Worked Example: Fitting a Nanobody to a BrnT Family Toxin

The target was a BrnT family toxin from Acidobacteriota, and the chain studied may be only one domain of it. BrnT proteins are the toxin halves of bacterial toxin-antitoxin pairs. The target sequence was: MKFTWDENKARKVKDEHKVEFDKIFDIFEDDFSLDIIDEKHSTPNETRFIIVGLTAEYGLIHLVYTMPSDEEIHFITARKAGKFYVEQYEENIRRT

The binder was a nanobody, a single antibody domain that recognizes its target mainly through three loops, CDR1, CDR2 and CDR3. Its starting sequence was: EVQLVESGGGLVQAGGSLRLSCVASGITIDDEESAWYRQPPGNERDWVAIIIDGNEYYADSVKGRFTVSRDNAKNTLYLQMNSLEPEDTATYYCWDNDNKIWGQGTLVTVSS

Residues in both chains are numbered sequentially along the sequence shown, not by an antibody scheme. Nothing was measured in a laboratory: structures and outcomes alike were computed, each effect being called from a structure prediction model's own judgment of the interface.

The site on the target was mixed in character. Phe84 and Tyr85, on a helix, offered aromatic surface. Around them lay the positively charged Lys40, Arg79 and Lys83, the acidic Asp38, Glu39 and Glu87, and the histidines His17, His41 and His62.

In the starting model, the binder's CDR2 covered the aromatic patch. Its Ile50, Ile52 and Tyr57 packed against target Phe84, and the last two also reached target Tyr85, to which Tyr57 hydrogen-bonded. Nearby, binder Asp53 formed a salt bridge with target Arg79, while the side chain of binder Asn55 hydrogen-bonded to target Asp38 and to the backbone of target Lys40. From CDR1, binder Glu32 paired with target Arg79, and binder Glu33 touched target Gly82 and hydrogen-bonded to the backbone of target Phe84. Binder Trp95 and Asn97 in CDR3 met target Lys83, as did the framework residues Tyr37 and Trp102; Tyr37 also bonded to target Glu87. Framework Trp47 rested on target Phe84.

In each round, one or two changes were made to the best design so far, called the template.

Round 1. The change was p.Asn97Asp, in CDR3 of the binder. It was predicted to help binding, and it became part of the template. Asn97 had used its side chain to hydrogen-bond to the backbone of target Lys83. Asp97 kept that bond and also touched target Gly82. A likely reason for the gain is charge, since aspartate is negative and the neighboring lysine positive.

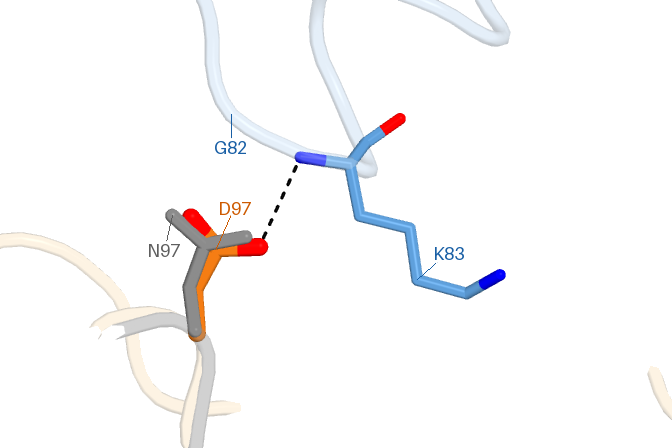
Close-up of p.Asn97Asp beside target Gly82 and Lys83, with the old side chain in gray, the new one in orange and the target's residues in blue. Only one of the repeated predictions is pictured each time, with dashes for its possible hydrogen bonds; the discussion ignores those that don't recur across predictions.

Round 2. The change was p.Ile50Leu, in CDR2. Relative to the template, predicted binding deteriorated, so Ile50 was kept. Both side chains packed on target Phe84, and no other contact was seen to change. The contacts therefore do not explain the result. Leucine is as greasy as isoleucine but branches differently, so a poorer fit against the ring is possible, though unproven.

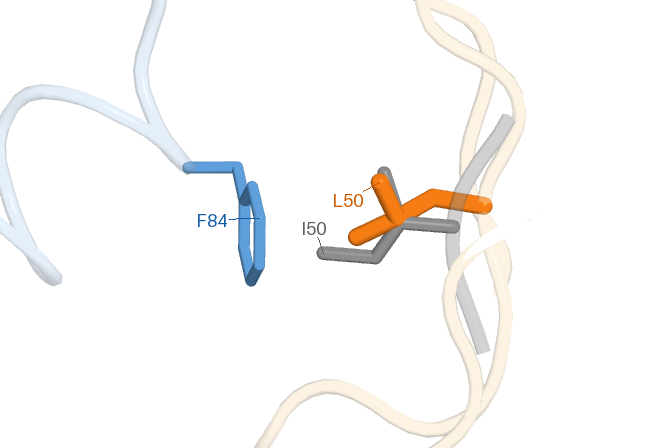
Close-up of p.Ile50Leu beside target Phe84.

Round 3. The change was p.Tyr57His, at the far end of CDR2. For this variant, the predicted affinity declined sharply, and the template stood. Tyr57 had packed on target Phe84 and Tyr85 and hydrogen-bonded to the latter. His57 still met Phe84 but lost both contacts with Tyr85, and the salt bridge between binder Glu32 and target Arg79 disappeared as well. Histidine's smaller, more polar ring probably made a weaker partner for this aromatic pair.

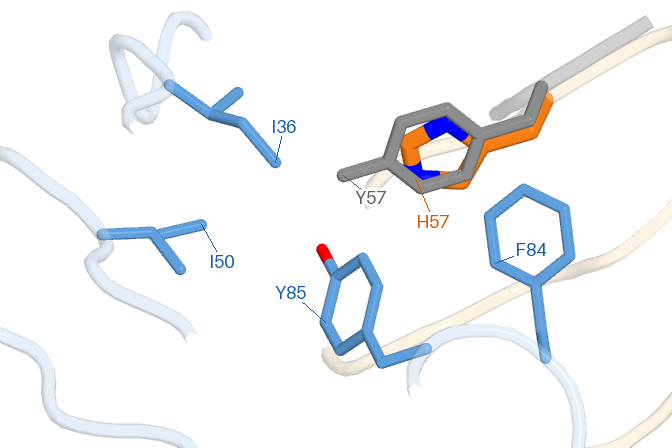
Close-up of p.Tyr57His beside target Ile36, Ile50, Phe84 and Tyr85.

Round 4. Two CDR2 changes were made together, p.Ile52Phe and p.Tyr57Asn. The pair was predicted to hurt binding badly, and neither was kept. In the template, both residues lay on target Phe84 and Tyr85. The model could not place the double variant with confidence, so there are no new contacts to interpret. Asparagine has no aromatic ring with which to replace tyrosine's, which may have contributed, but the round cannot divide the blame between the two changes.

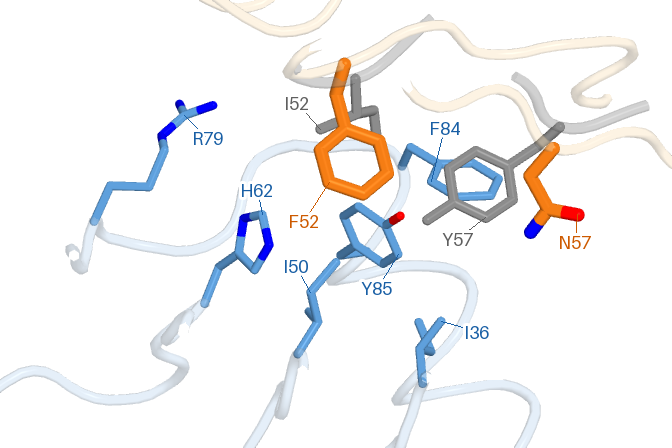
Close-up of p.Ile52Phe and p.Tyr57Asn beside target Ile36, Ile50, His62, Arg79, Phe84 and Tyr85.

Round 5. The change was p.Gly54Trp, at a CDR2 position that had made only marginal contact with target Lys40. Relative to the template, predicted binding deteriorated greatly, and Gly54 was retained. Trp54 did gain contacts: it packed on target His41, and its backbone hydrogen-bonded there. Binder Asp53 also picked up a bond to target His62, and binder Glu56 a salt bridge with target Lys40. In exchange, binder Glu32 no longer packed on target Arg79, Tyr37 lost its bond to target Glu87, and Asn55 lost its bond to the backbone of target Lys40. The bulk of tryptophan probably disturbed a loop that was already well placed.

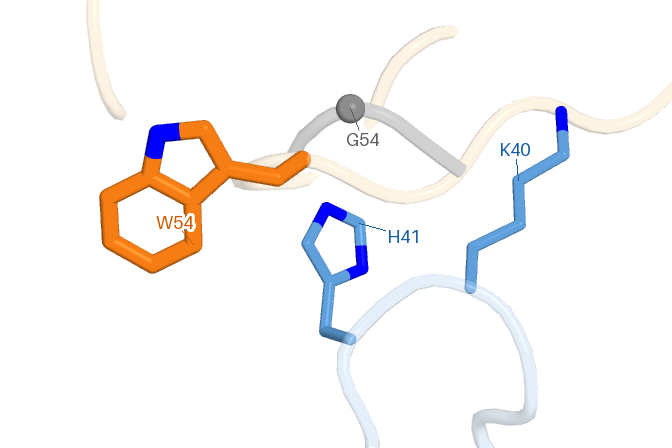
Close-up of p.Gly54Trp beside target Lys40 and His41.

Round 6. The change was p.Ile50Glu, returning to the CDR2 residue that faced target Phe84. For this variant, the predicted affinity fell steeply, and the template was unchanged. No trustworthy placement emerged, so its contacts cannot be read. The chemistry still suggests a reason: a charged carboxylate is a poor substitute for a greasy side chain against an aromatic ring.

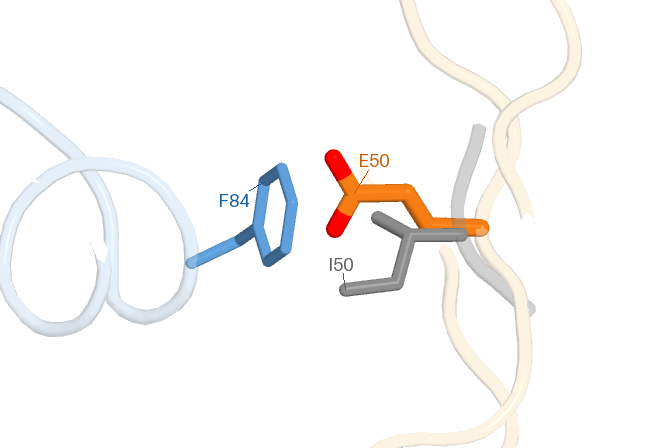
Close-up of p.Ile50Glu, laid onto the earlier design's pose, beside target Phe84.

Round 7. The change was p.Tyr57Asp, again at the end of CDR2. It was predicted to hurt binding severely, and Tyr57 stayed. Asp57 held no steady contact with the target, so the packing on target Phe84 and Tyr85 and the bond to Tyr85 were all gone. Two new hydrogen bonds appeared nearby, from binder Asp53 to target His62 and from the backbone of binder Gly54 to target Lys40, but they evidently did not compensate. A small, charged side chain could not supply the aromatic surface that tyrosine had offered.

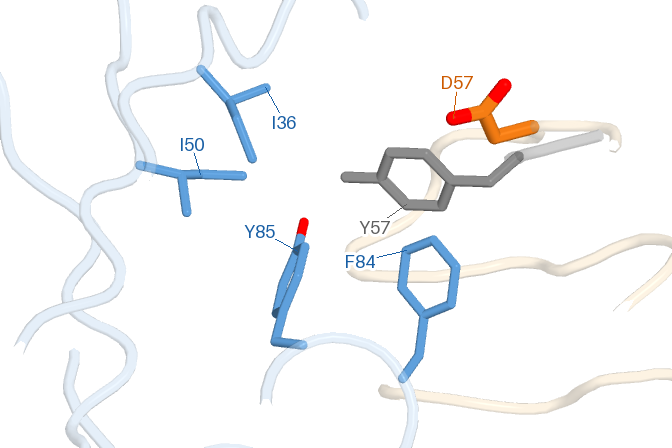
Close-up of p.Tyr57Asp beside target Ile36, Ile50, Phe84 and Tyr85.

Round 8. The change was p.Asp53Leu, in the middle of CDR2. Relative to the template, predicted binding deteriorated markedly, and the change was dropped. Asp53 had formed a salt bridge with target Arg79; Leu53 merely packed on that arginine and on target His62. Binder Glu32 gained contacts with target His17, and the backbone of binder Gly54 a bond to target Lys40. Meanwhile, binder Tyr37 lost its bond to target Glu87, and Asn55 its bond to the backbone of target Lys40. Leucine cannot answer arginine's positive charge, which probably mattered most.

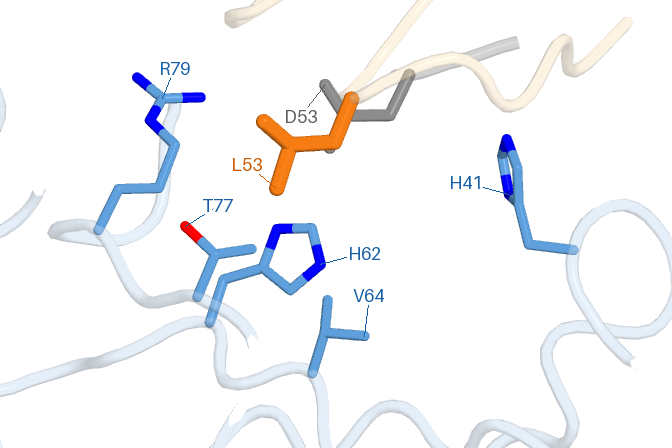
Close-up of p.Asp53Leu beside target His41, His62, Val64, Thr77 and Arg79.

Round 9. The change was p.Glu32Thr, in CDR1. For this variant, the predicted affinity declined heavily, so Glu32 remained. In the template, Glu32 packed on target Arg79, formed a salt bridge with it and hydrogen-bonded to it through its own backbone. Thr32 kept only the packing, and binder Asn55 lost its bond to the backbone of target Lys40. Threonine is shorter and uncharged, so a looser hold on the arginine is a reasonable inference.

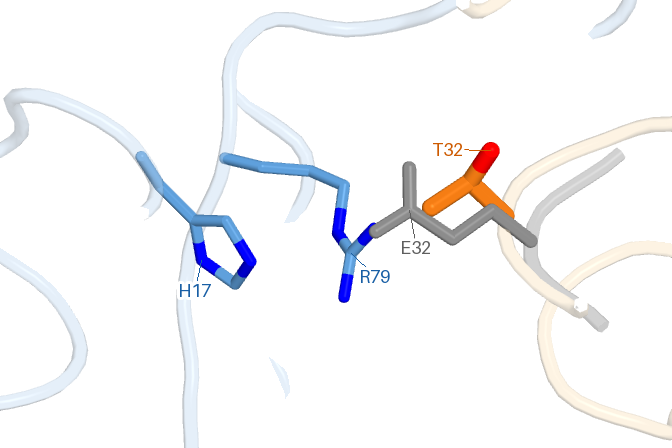
Close-up of p.Glu32Thr beside target His17 and Arg79.

Round 10. Two CDR2 changes were combined, p.Asp53Leu and p.Asn55Gly. Together they were predicted to hurt binding strongly, and the template was left alone. Asp53 had paired with target Arg79, while Asn55 had bonded to target Asp38 and the backbone of target Lys40. The model settled on no reliable placement for the double variant. Leu53 had already fared badly alone, and glycine has no side chain to replace asparagine's bonds, but the share due to p.Asn55Gly cannot be isolated.

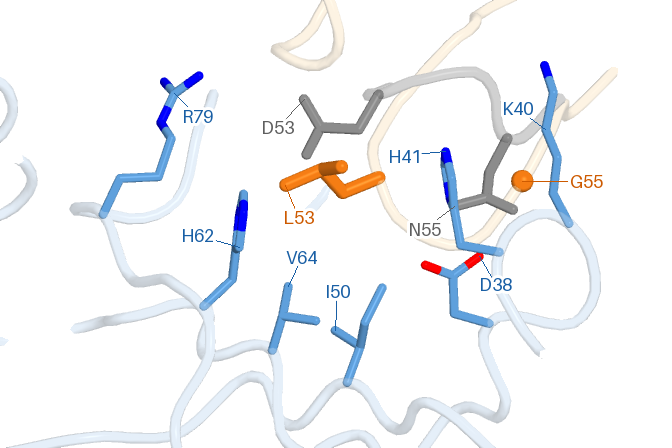
Close-up of p.Asp53Leu and p.Asn55Gly beside target Asp38, Lys40, His41, Ile50, His62, Val64 and Arg79.

Round 11. The change was p.Glu32Lys, at the CDR1 position seen in round 9. Relative to the template, predicted binding persisted essentially unchanged, and Glu32 was kept. Lys32 gave up the salt bridge, since it carries the same positive charge as target Arg79. It nevertheless preserved the packing and the backbone hydrogen bond to that arginine. Those retained contacts may explain why lysine was tolerated where threonine was not.

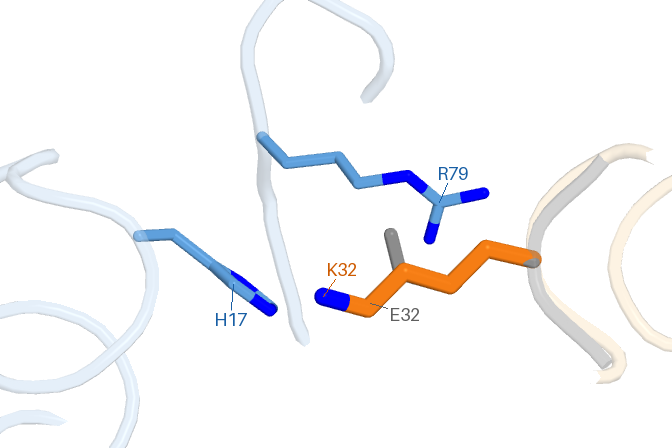
Close-up of p.Glu32Lys beside target His17 and Arg79.

Round 12. The change was p.Asp53Ser, in CDR2. For this variant, the predicted affinity dropped a long way, and Asp53 was retained. Ser53 lost the salt bridge with target Arg79 and made only glancing contact with target His41 and His62. Binder Asn55 also lost its bond to the backbone of target Lys40. Serine is polar but uncharged, which suggests that polarity alone was not enough here.

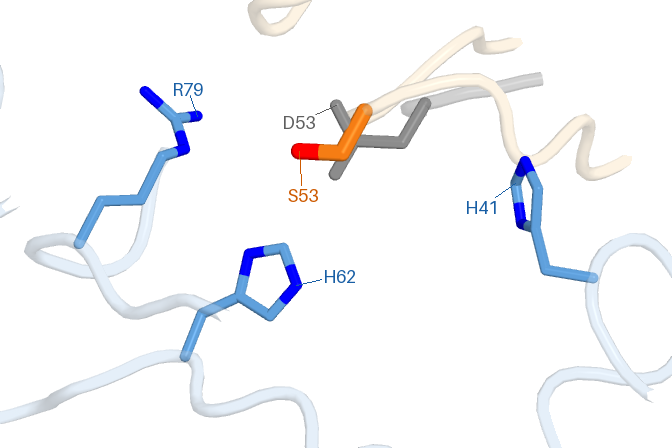
Close-up of p.Asp53Ser beside target His41, His62 and Arg79.

Round 13. Two changes were made together, p.Ile50Val in CDR2 and p.Trp95Tyr in CDR3. The pair was predicted to help binding, and both entered the template. Val50 still packed on target Phe84, and Tyr95 still packed on target Lys83, as their predecessors had. The one listed gain was elsewhere: binder Asn55 added a hydrogen bond to the backbone of target Glu39. Both replacements were slightly smaller and kept the general character of the originals, but the round does not show which one mattered.

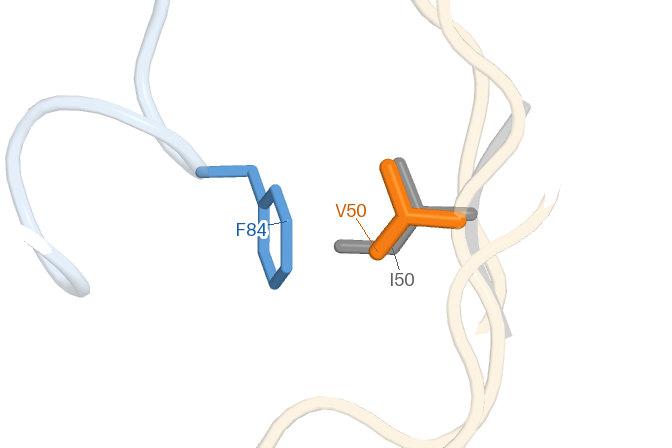
Close-up of p.Ile50Val, one of the round's two changes, beside target Phe84.

Round 14. The change was p.Glu33Met, in CDR1. Relative to the new template, predicted binding deteriorated substantially, so Glu33 stayed. Glu33 had touched target Gly82 and hydrogen-bonded to the backbone of target Phe84. Met33 packed on target Lys83 and Phe84 instead, but its side chain could not make that hydrogen bond. Binder Asn55 also lost its bond to the backbone of target Glu39, and Tyr57 its packing on target Tyr85. Greasy contact appears to have been a poor trade for the polar one.

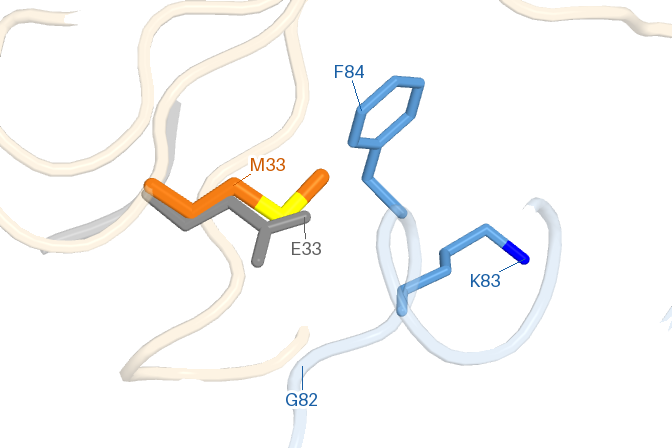
Close-up of p.Glu33Met beside target Gly82, Lys83 and Phe84.

Round 15. The change was p.Gly54Glu, at the CDR2 glycine. For this variant, the predicted affinity declined, and the glycine was kept. The backbone of Glu54 hydrogen-bonded to target Lys40, and binder Glu33 came to pack on target Phe84. However, binder Asn55 lost its bonds to the backbones of target Glu39 and Lys40. The new side chain formed no salt bridge with Lys40 despite their opposite charges, so its added bulk probably brought little in return.

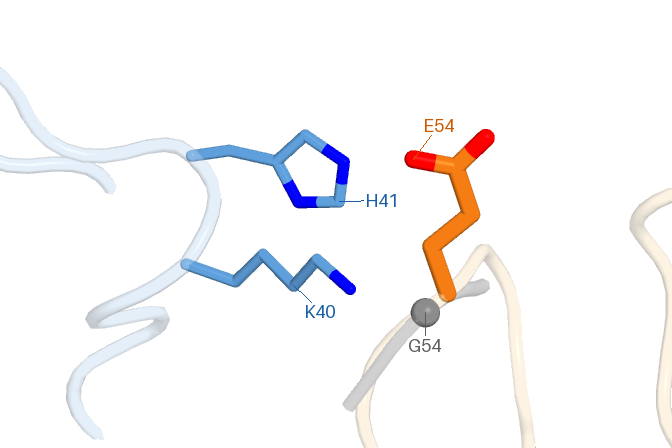
Close-up of p.Gly54Glu beside target Lys40 and His41.

Round 16. The change was p.Gly54Asp, at the same position. It was predicted to hurt binding, and the template stood. Asp54 only grazed target Lys40 and His41. Binder Glu32 lost both its packing and its salt bridge with target Arg79, and binder Glu33 shifted its packing from target Gly82 to Phe84. As with glutamate, a negative charge near Lys40 seems not to have repaid the disturbance around it.

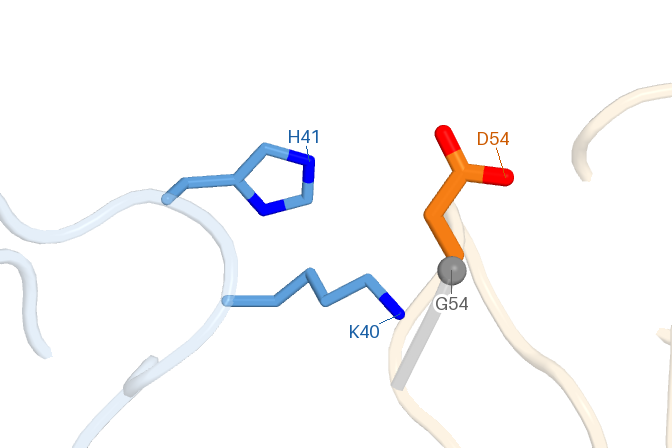
Close-up of p.Gly54Asp beside target Lys40 and His41.

The best design was therefore the template from round 13, which carried p.Asn97Asp, p.Ile50Val and p.Trp95Tyr. It was predicted to bind better than the starting design, and its modelled interface was confident. Its sequence was: EVQLVESGGGLVQAGGSLRLSCVASGITIDDEESAWYRQPPGNERDWVAVIIDGNEYYADSVKGRFTVSRDNAKNTLYLQMNSLEPEDTATYYCYDDDNKIWGQGTLVTVSS

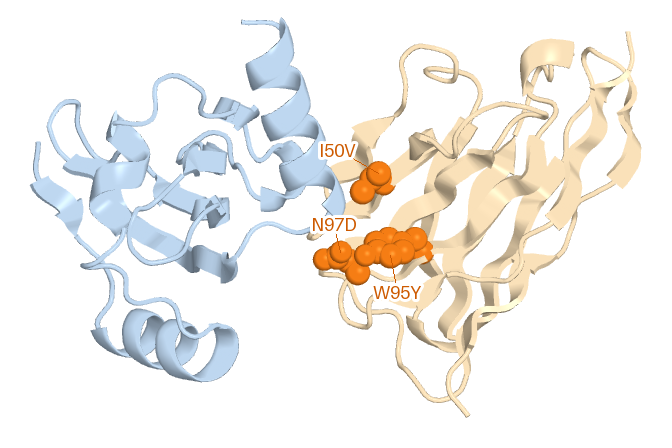
The whole final complex, with the target in pale blue, the binder in pale orange and the side chains that differ from the start as orange spheres.

What this target wants from a binder, as far as the predictions show, is an aromatic and greasy CDR2 surface flanked by well-placed charges. At position 57 they favored tyrosine, which covered target Phe84 and Tyr85; histidine and aspartate each did far worse, as did asparagine in a pair. Position 50 called for a compact, greasy side chain against Phe84. Isoleucine served well, valine was accepted within a successful pair, leucine was less favorable, and glutamate was strongly disfavored.

At position 53 the predictions favored aspartate, whose charge matched target Arg79; neither leucine nor serine replaced it. Position 32 was subtler. Glutamate and lysine ranked about equally, so the salt bridge there seemed dispensable, whereas threonine, which also lost the backbone bond to Arg79, did poorly. At position 33, glutamate's hydrogen bond to the backbone of Phe84 was preferred to methionine's packing.

Position 54 was best left as glycine, since tryptophan, glutamate and aspartate all lowered the predicted binding and coincided with lost contacts nearby. Asn55 reached target Asp38 and the neighboring backbone, but it was altered only alongside Asp53, so its own importance remains unsettled. In CDR3, aspartate at position 97 was favored beside Lys83 and Gly82. Tyrosine at position 95 kept its packing on Lys83, though its separate contribution is unknown.

The predictions thus advise against placing charge on the aromatic patch, removing the negative charge that faces Arg79 from position 53, or adding bulk at the CDR2 glycine. They also show that a new contact is not a gain in itself: several disfavored changes made one while losing others. Whether any of these designs truly binds remains to be tested.